# Side-chain requirements for a minibinder against a DUF1425 domain-containing protein

The site on this DUF1425 domain-containing protein posed a mixed chemical problem. Its strands placed nonpolar side chains beside charged ones, while a neighbouring loop carried a phenylalanine and a proline among acidic residues. A binder had to cover the hydrophobic surface without leaving buried charges unpaired.

Target sequence: MRRTCLALAAVALLAGCATPPPAPGSAASKVVTMGQLDNIEVGQMRVARENGFLTVNVALNNTGRSNQTLYYRFAWLGNDGFPVADEESWKTLPLYGKQAKYLPAIAPTPKATDFRLEVHTR

Starting minibinder, 93 residues: DARDRDVRLTFTASDGSEIDAELRLRGDRYRLELRDADGRVVAFASKLSKTVSLPVSEDSLDDYVRILRRLKRRVPSDVRFRYLLDGEEREVD

Modelled complex:
Amino acid sequence: MRRTCLALAAVALLAGCATPPPAPGSAASKVVTMGQLDNIEVGQMRVARENGFLTVNVALNNTGRSNQTLYYRFAWLGNDGFPVADEESWKTLPLYGKQAKYLPAIAPTPKATDFRLEVHTR
Amino acid sequence: DARDRDVRLTFTASDGSEIDAELRLRGDRYRLELRDADGRVVAFASKLSKTVSLPVSEDSLDDYVRILRRLKRRVPSDVRFRYLLDGEEREVD
């Protein structure tokens, strides 16, 4: 008398323990850090459309003791992800040790629906 | 258009971290975006240009040049690739 109990084929699909991607519109998805930025954190970001124009305010924090100067610029993008405005010149943002600053920006065209904030040190 | 391409690849950087690269070619326009495993943008370039150029730093140079070489193999051979280091563009071969 034989009973073949059948295994349950439990296919345990282990999704790896990958970190979920950041939410769309989060600062982590919009700020481009060009090279490593030691002791710089991107804080809260506010994005709104005011009078038909995309407006952005991004917090940048120097968490270190040393003074730093950041170079930054915005790239303004349309619905297709391509630029809708001329390339901006690099601007400077001095951040003293432990200082936080907010960067305000207004898109130069109502066609902008998205952006990238490019940041580096020299 | 014969130059239109969407190319996506995952690259393992020298520190063992993963970089997701997305290149979009549309006529005389390109968009190149690199994201880390957390989805943060670590490099971005988008221009009206037939040449794909990516800004790099000394810390990212070796990894990003290797990414550009892999992308170059996936597009028509007439698409040129450069990297921008310290204000100077250099050809990727």

All structures were predicted, and every effect came from comparing computed interfaces rather than from measurement. Each mutant was made from, and compared with, the best design so far, called the reference.

## 1. F44V

Binder F44, in strand 4, rested against target V32, L77 and R116. Placed in the reference, F44V shifted predicted binding very unfavorably and was discarded. The mutant could not be positioned reliably, perhaps because valine was too short to span the surface covered by the ring.

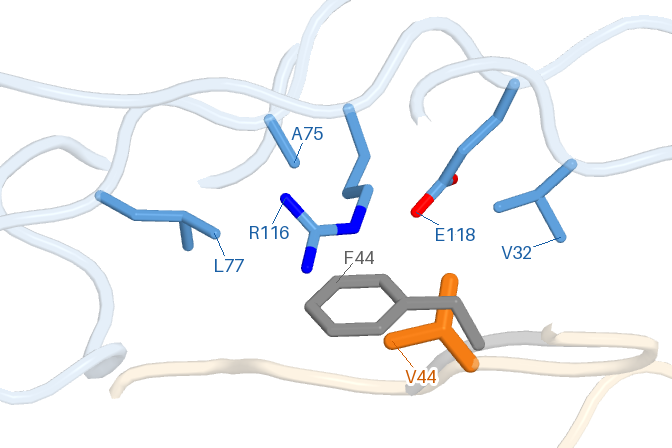
F44V near target V32, L77 and R116, with the old side chain gray, the new one orange and target residues blue. Each close-up shows one of several predicted models, with close polar atoms joined by dashes; a bond that most other predictions lack is treated as absent in the text.

## 2. E33L, D38N and V41P

Binder E33, in strand 3, formed a salt bridge with target R116. In the following loop, D38 grazed target T19, P21 and P22, and V41 lay against target V32. Assessed against the target, the mutant showed a loss in predicted affinity and was dropped. Its placement was uncertain; the missing charge or proline's backbone constraint may have contributed.

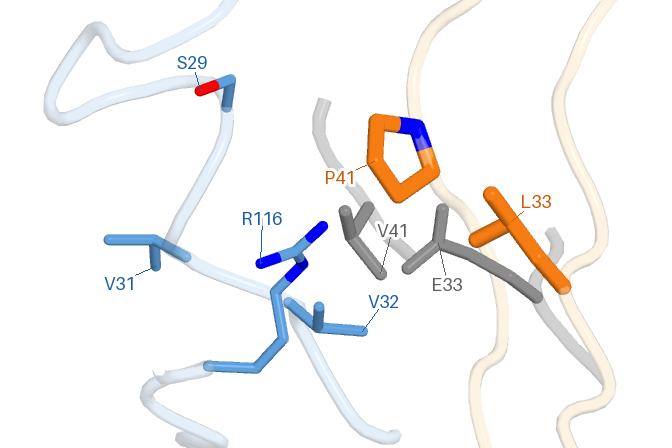
V41P and E33L beside target V32 and R116.

## 3. D38S, A43Q and K47S

Binder loop residue D38 skimmed target T19, P21 and P22. In strand 4, A43 brushed target V32 and K47 formed a salt bridge with target E87. If these changes were made, the prediction indicated, binding would probably be improved, so the mutant became the reference.

The binder shifted: Q43 met target M34, F44 gained target A75, and L48 gained target P83 and V84. Both serines made only slight contact. The E87 salt bridge disappeared, as did binder R24's hydrogen bond to the target D80 backbone and binder R35's approach to the similarly charged target R116. Broader packing and less repulsion may have outweighed the lost polar bonds, although no single change could be credited.

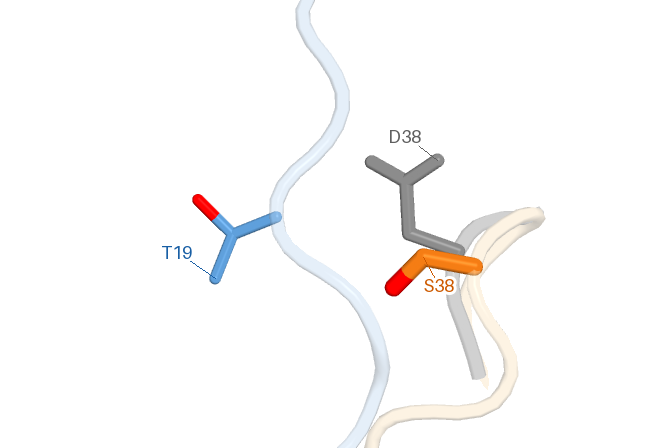
D38S near target T19, with the old binder superimposed on the new pose.

## 4. V42L

Binder V42, in strand 4, lightly contacted target V32 and T33. Our model estimated that V42L greatly diminished binding, and valine was retained. No dependable complex emerged, and the sparse original contacts did not explain so large a loss.

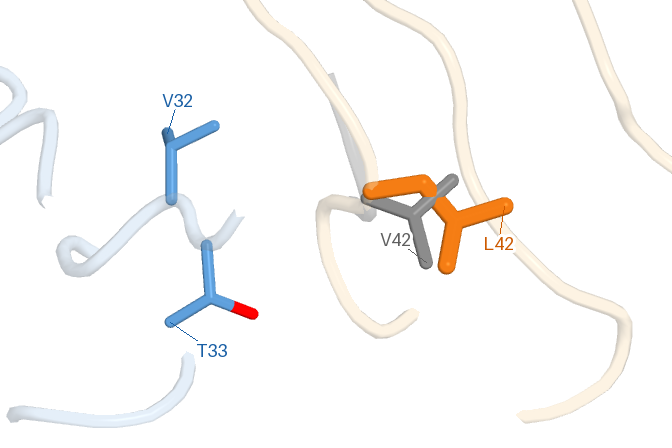
V42L beside target V32 and T33.

## 5. V41Y, S47L and L48F

Binder V41 met target V32, S47 grazed target P83, and loop residue L48 lay along target P83 through D86. Introduced into the reference, these changes moved predicted binding sharply downward and were rejected. The binding geometry was unresolved. All three side chains grew, making crowding a plausible cause.

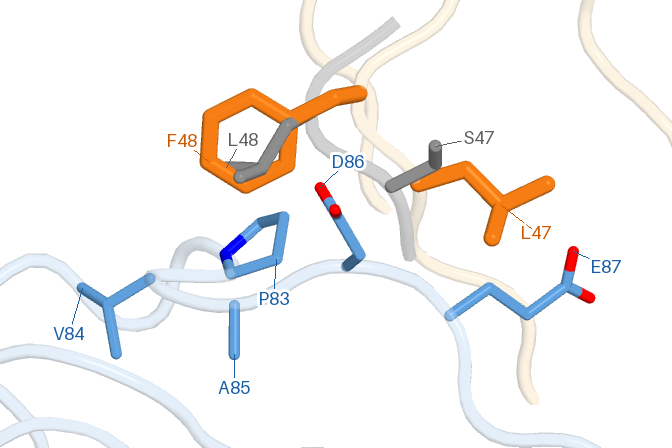
L48F and S47L along target P83 through E87.

## 6. V41L

Binder V41 contacted target V32 from the loop before strand 4. The V41L mutant registered a loss in computed affinity and was set aside. Leucine still met target V32 but gained no partner, suggesting that the compact, β-branched valine fitted better.

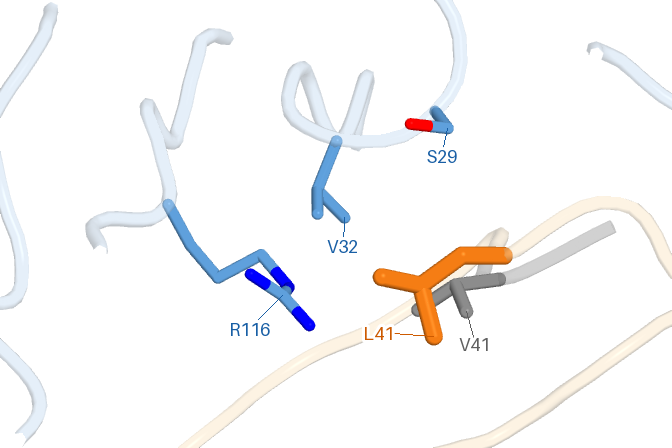
V41L near target S29, V32 and R116.

## 7. L25F, R31Y and E33S

Binder L25, in strand 2, brushed target F82. In strand 3, R31 lay against target G81 and F82 and hydrogen-bonded to the G81 backbone, while E33 paired with target R116. Were these changes made, modelled binding would probably be severely compromised, so the reference stood. No reliable arrangement was found, possibly because two polar interactions were disturbed together.

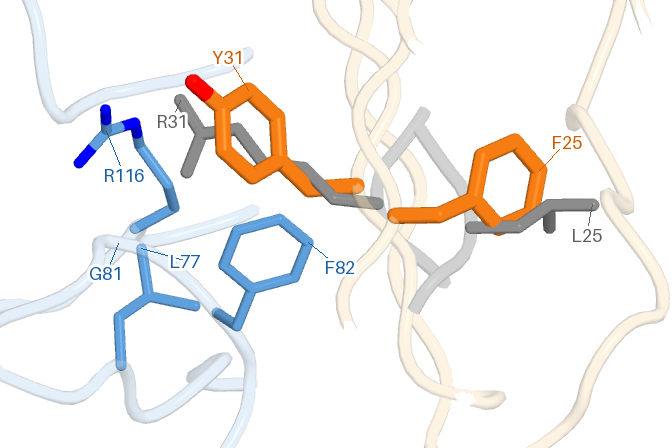
R31Y and L25F near target G81, F82 and R116.

## 8. V41F

Binder loop residue V41 sat against target V32. Our model estimated that V41F weakened binding greatly, and the change was not kept. The mutant lacked a credible placement. Together with the milder loss for leucine, this suggested limited room for larger side chains.

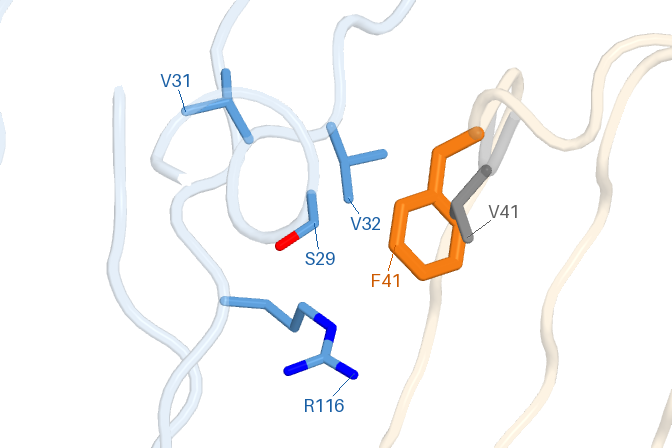
V41F near target S29, V31 and V32.

## 9. R26Y, R29T and Y30E

Binder R26, in strand 2, and R29, in strand 3, both leaned on target F82, and R29 formed a salt bridge with target D80. Binder Y30 skimmed target F82 and P83. Placed in the reference, the changes shifted computed binding very unfavorably and were discarded. The new contacts were uncertain, but removing two positive charges and adding a negative one probably suited the acidic target loop poorly.

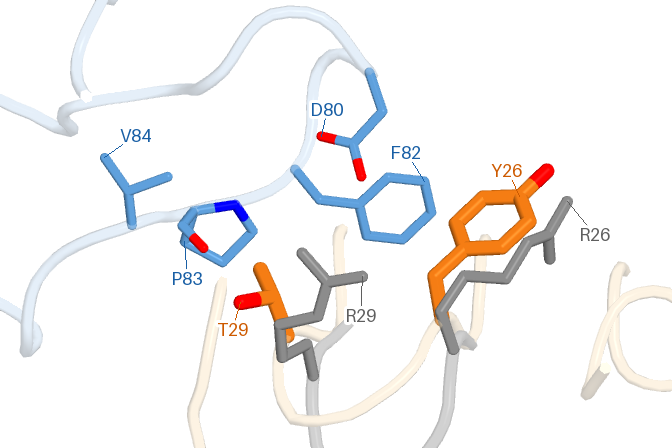
R29T and R26Y near target D80 and F82, with the mutant superimposed on the earlier design's pose.

## 10. R31F

Binder R31 contacted target F82 and hydrogen-bonded to the target G81 backbone, close to the positive charge of target R116. Evaluated against the target, R31F gave a large loss in predicted affinity, and arginine stayed. No trustworthy complex resulted. The hydrogen bond, which a phenyl ring cannot supply, may have mattered more than any relief of repulsion.

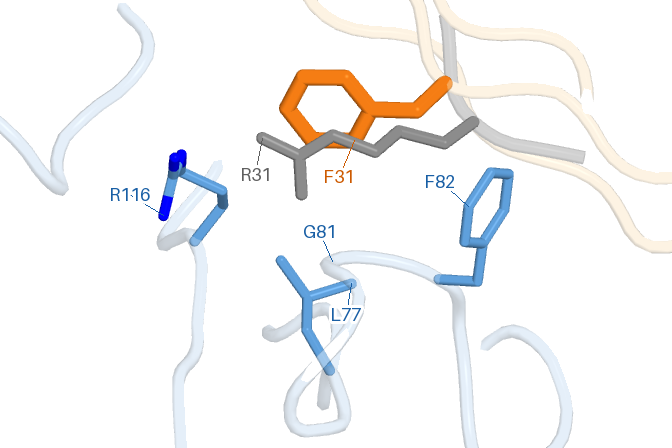
R31F beside target G81, F82 and R116.

## 11. G39E

Binder G39, in a loop, made glancing contact with target P21. If G39E were made, binding would be expected to suffer greatly, so glycine remained. The mutant's position was unresolved. The loop may have needed a backbone conformation that glycine adopts more readily than other residues.

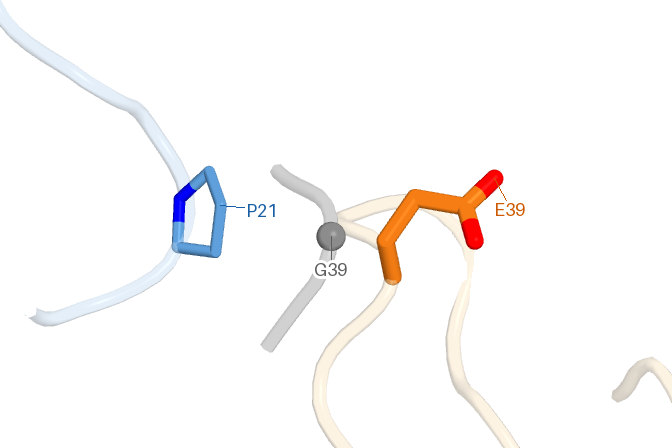
G39E near target P21.

## 12. R26F

Binder R26 lay against the ring of target F82. Our model estimated that R26F diminished binding, and the reference was kept. Phenylalanine preserved the contact, so packing partners did not explain the loss; arginine's charge may have helped near the acidic target loop.

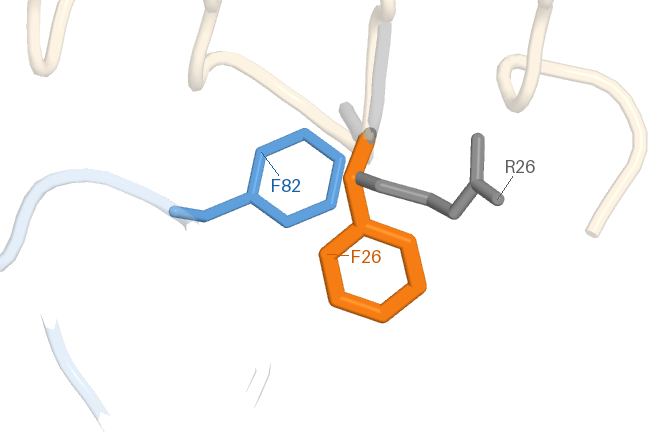
R26F beside target F82.

## 13. P55V

Binder P55, in strand 5, rested on target M34 and W90. Placed in the reference, P55V shifted predicted binding very favorably and was carried forward. Valine kept both partners and added target H120. It probably extended the packing, and its backbone may also have suited a strand better than proline's.

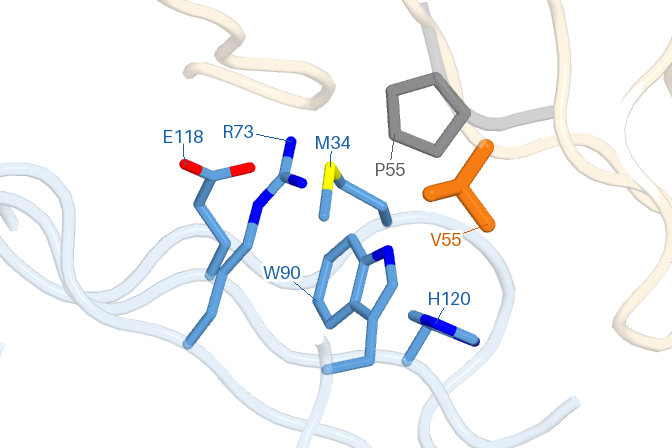
P55V among target M34, W90 and H120.

## 14. R31M, R40S and L84K

Binder R31 hydrogen-bonded to target G81, loop residue R40 grazed target T19 and P21, and L84, in strand 6, lay against target W90. The mutant showed a large loss in computed affinity and was rejected. It could not be placed with confidence. Losing the hydrogen bond and putting a charge beside tryptophan were both plausible causes.

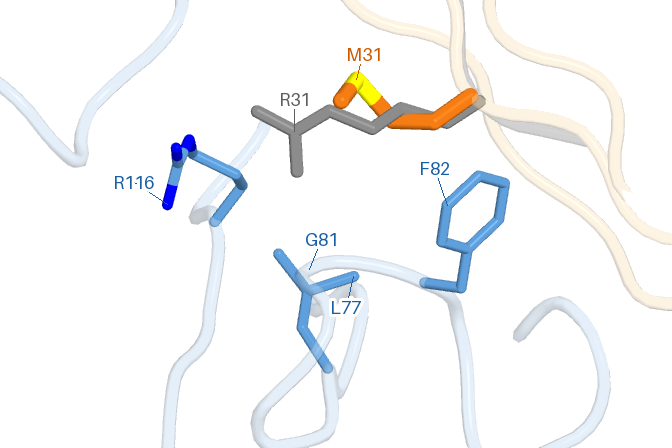
R31M near target G81, F82 and R116.

## 15. L25Q

Binder L25, in strand 2, only brushed target F82. If L25Q were made, modelled binding would probably be improved, and this mutant became the reference. Glutamine touched target F82 just as lightly, while binder L48 lost contact with target D86. These contacts did not account for the gain.

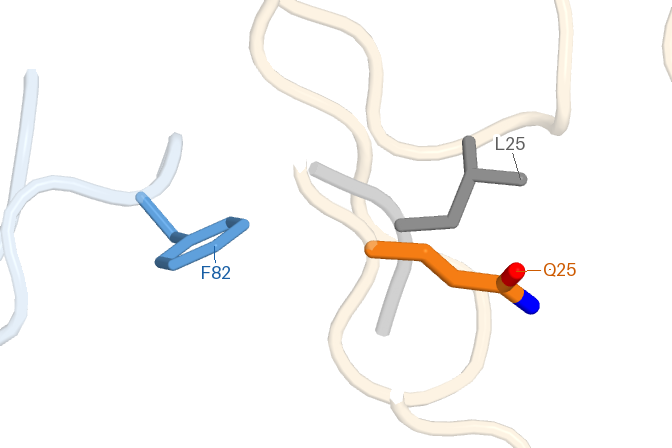
L25Q near target F82.

## 16. Q25L, V42L and S47A

All three binder residues made marginal contacts: Q25 with target F82, V42 with target V32 through M34, and S47 with target P83. Our model estimated that the changes greatly diminished binding, and none was kept.

L25 had no stable partner, L42 remained peripheral, and A47 met target E87. Elsewhere, binder R29 lost target P83 and binder F44 lost target A75. Both leucines had been disfavored in single comparisons and probably contributed; alanine's effect was not isolated.

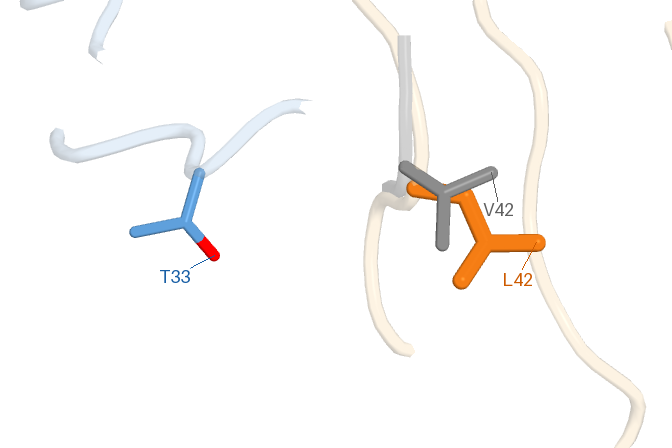
V42L beside target T33.

## 17. R24E

Binder R24, in strand 2, leaned on target F82. Placed in the reference, R24E left predicted binding about where it was and was not adopted. Glutamate maintained the contact, suggesting that it depended little on the sign of the charge.

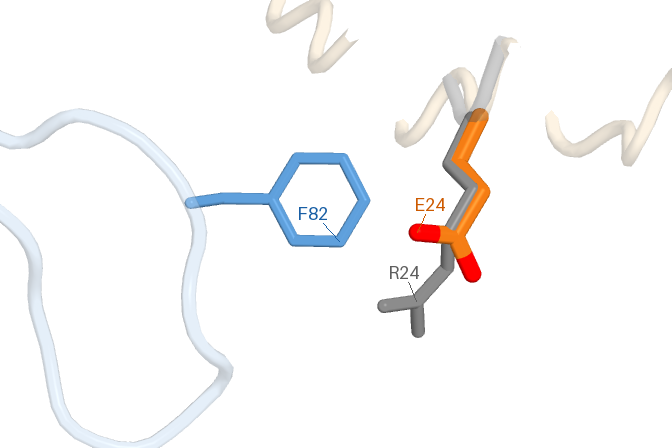
R24E beside target F82.

## The resulting design and the target's preferences

The best design was mutant 15, which carried D38S, A43Q, K47S, P55V and L25Q. It was predicted to bind far better than the starting design, with a confidently modelled interface.

Final sequence: DARDRDVRLTFTASDGSEIDAELRQRGDRYRLELRDASGRVVQFASSLSKTVSLVVSEDSLDDYVRILRRLKRRVPSDVRFRYLLDGEEREVD

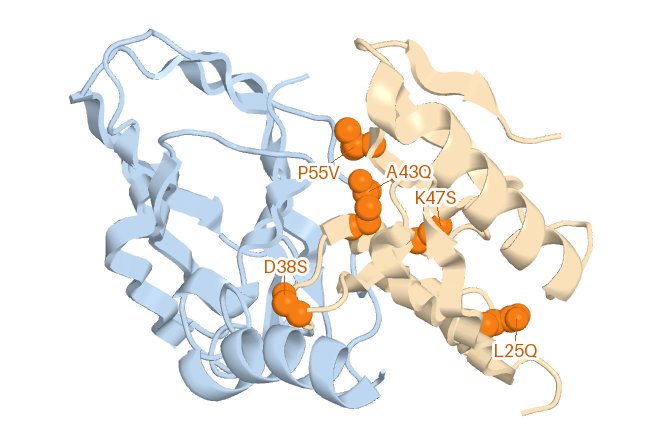
The final complex, with the target pale blue, the binder pale orange and side chains that differ from the start as orange spheres.

Over the target's strands, the predictions favored hydrophobic side chains of particular sizes. These were a large ring at binder position 44, spanning target V32, A75 and L77, and a compact valine at 41 against target V32. Valine at 55 reached target M34, H120 and the loop residue W90, with binder Q43 and L84 sharing that patch, although neither was tested alone.

At the target's acidic loop, the predictions favored arginines that combined packing on F82 with polar character. Binder R31 bonded to the target G81 backbone, R26 outperformed phenylalanine, and R29, changed only in combination, paired with target D80. Binder S46 and L48 covered target P83. At the margins, glutamine was preferred to leucine at binder position 25, while position 24 accepted either charge.

The predictions argued against shrinking binder F44, enlarging V41 or V42, replacing G39 with glutamate, or exchanging R26 or R31 for phenylalanine, even with a target aromatic ring close by.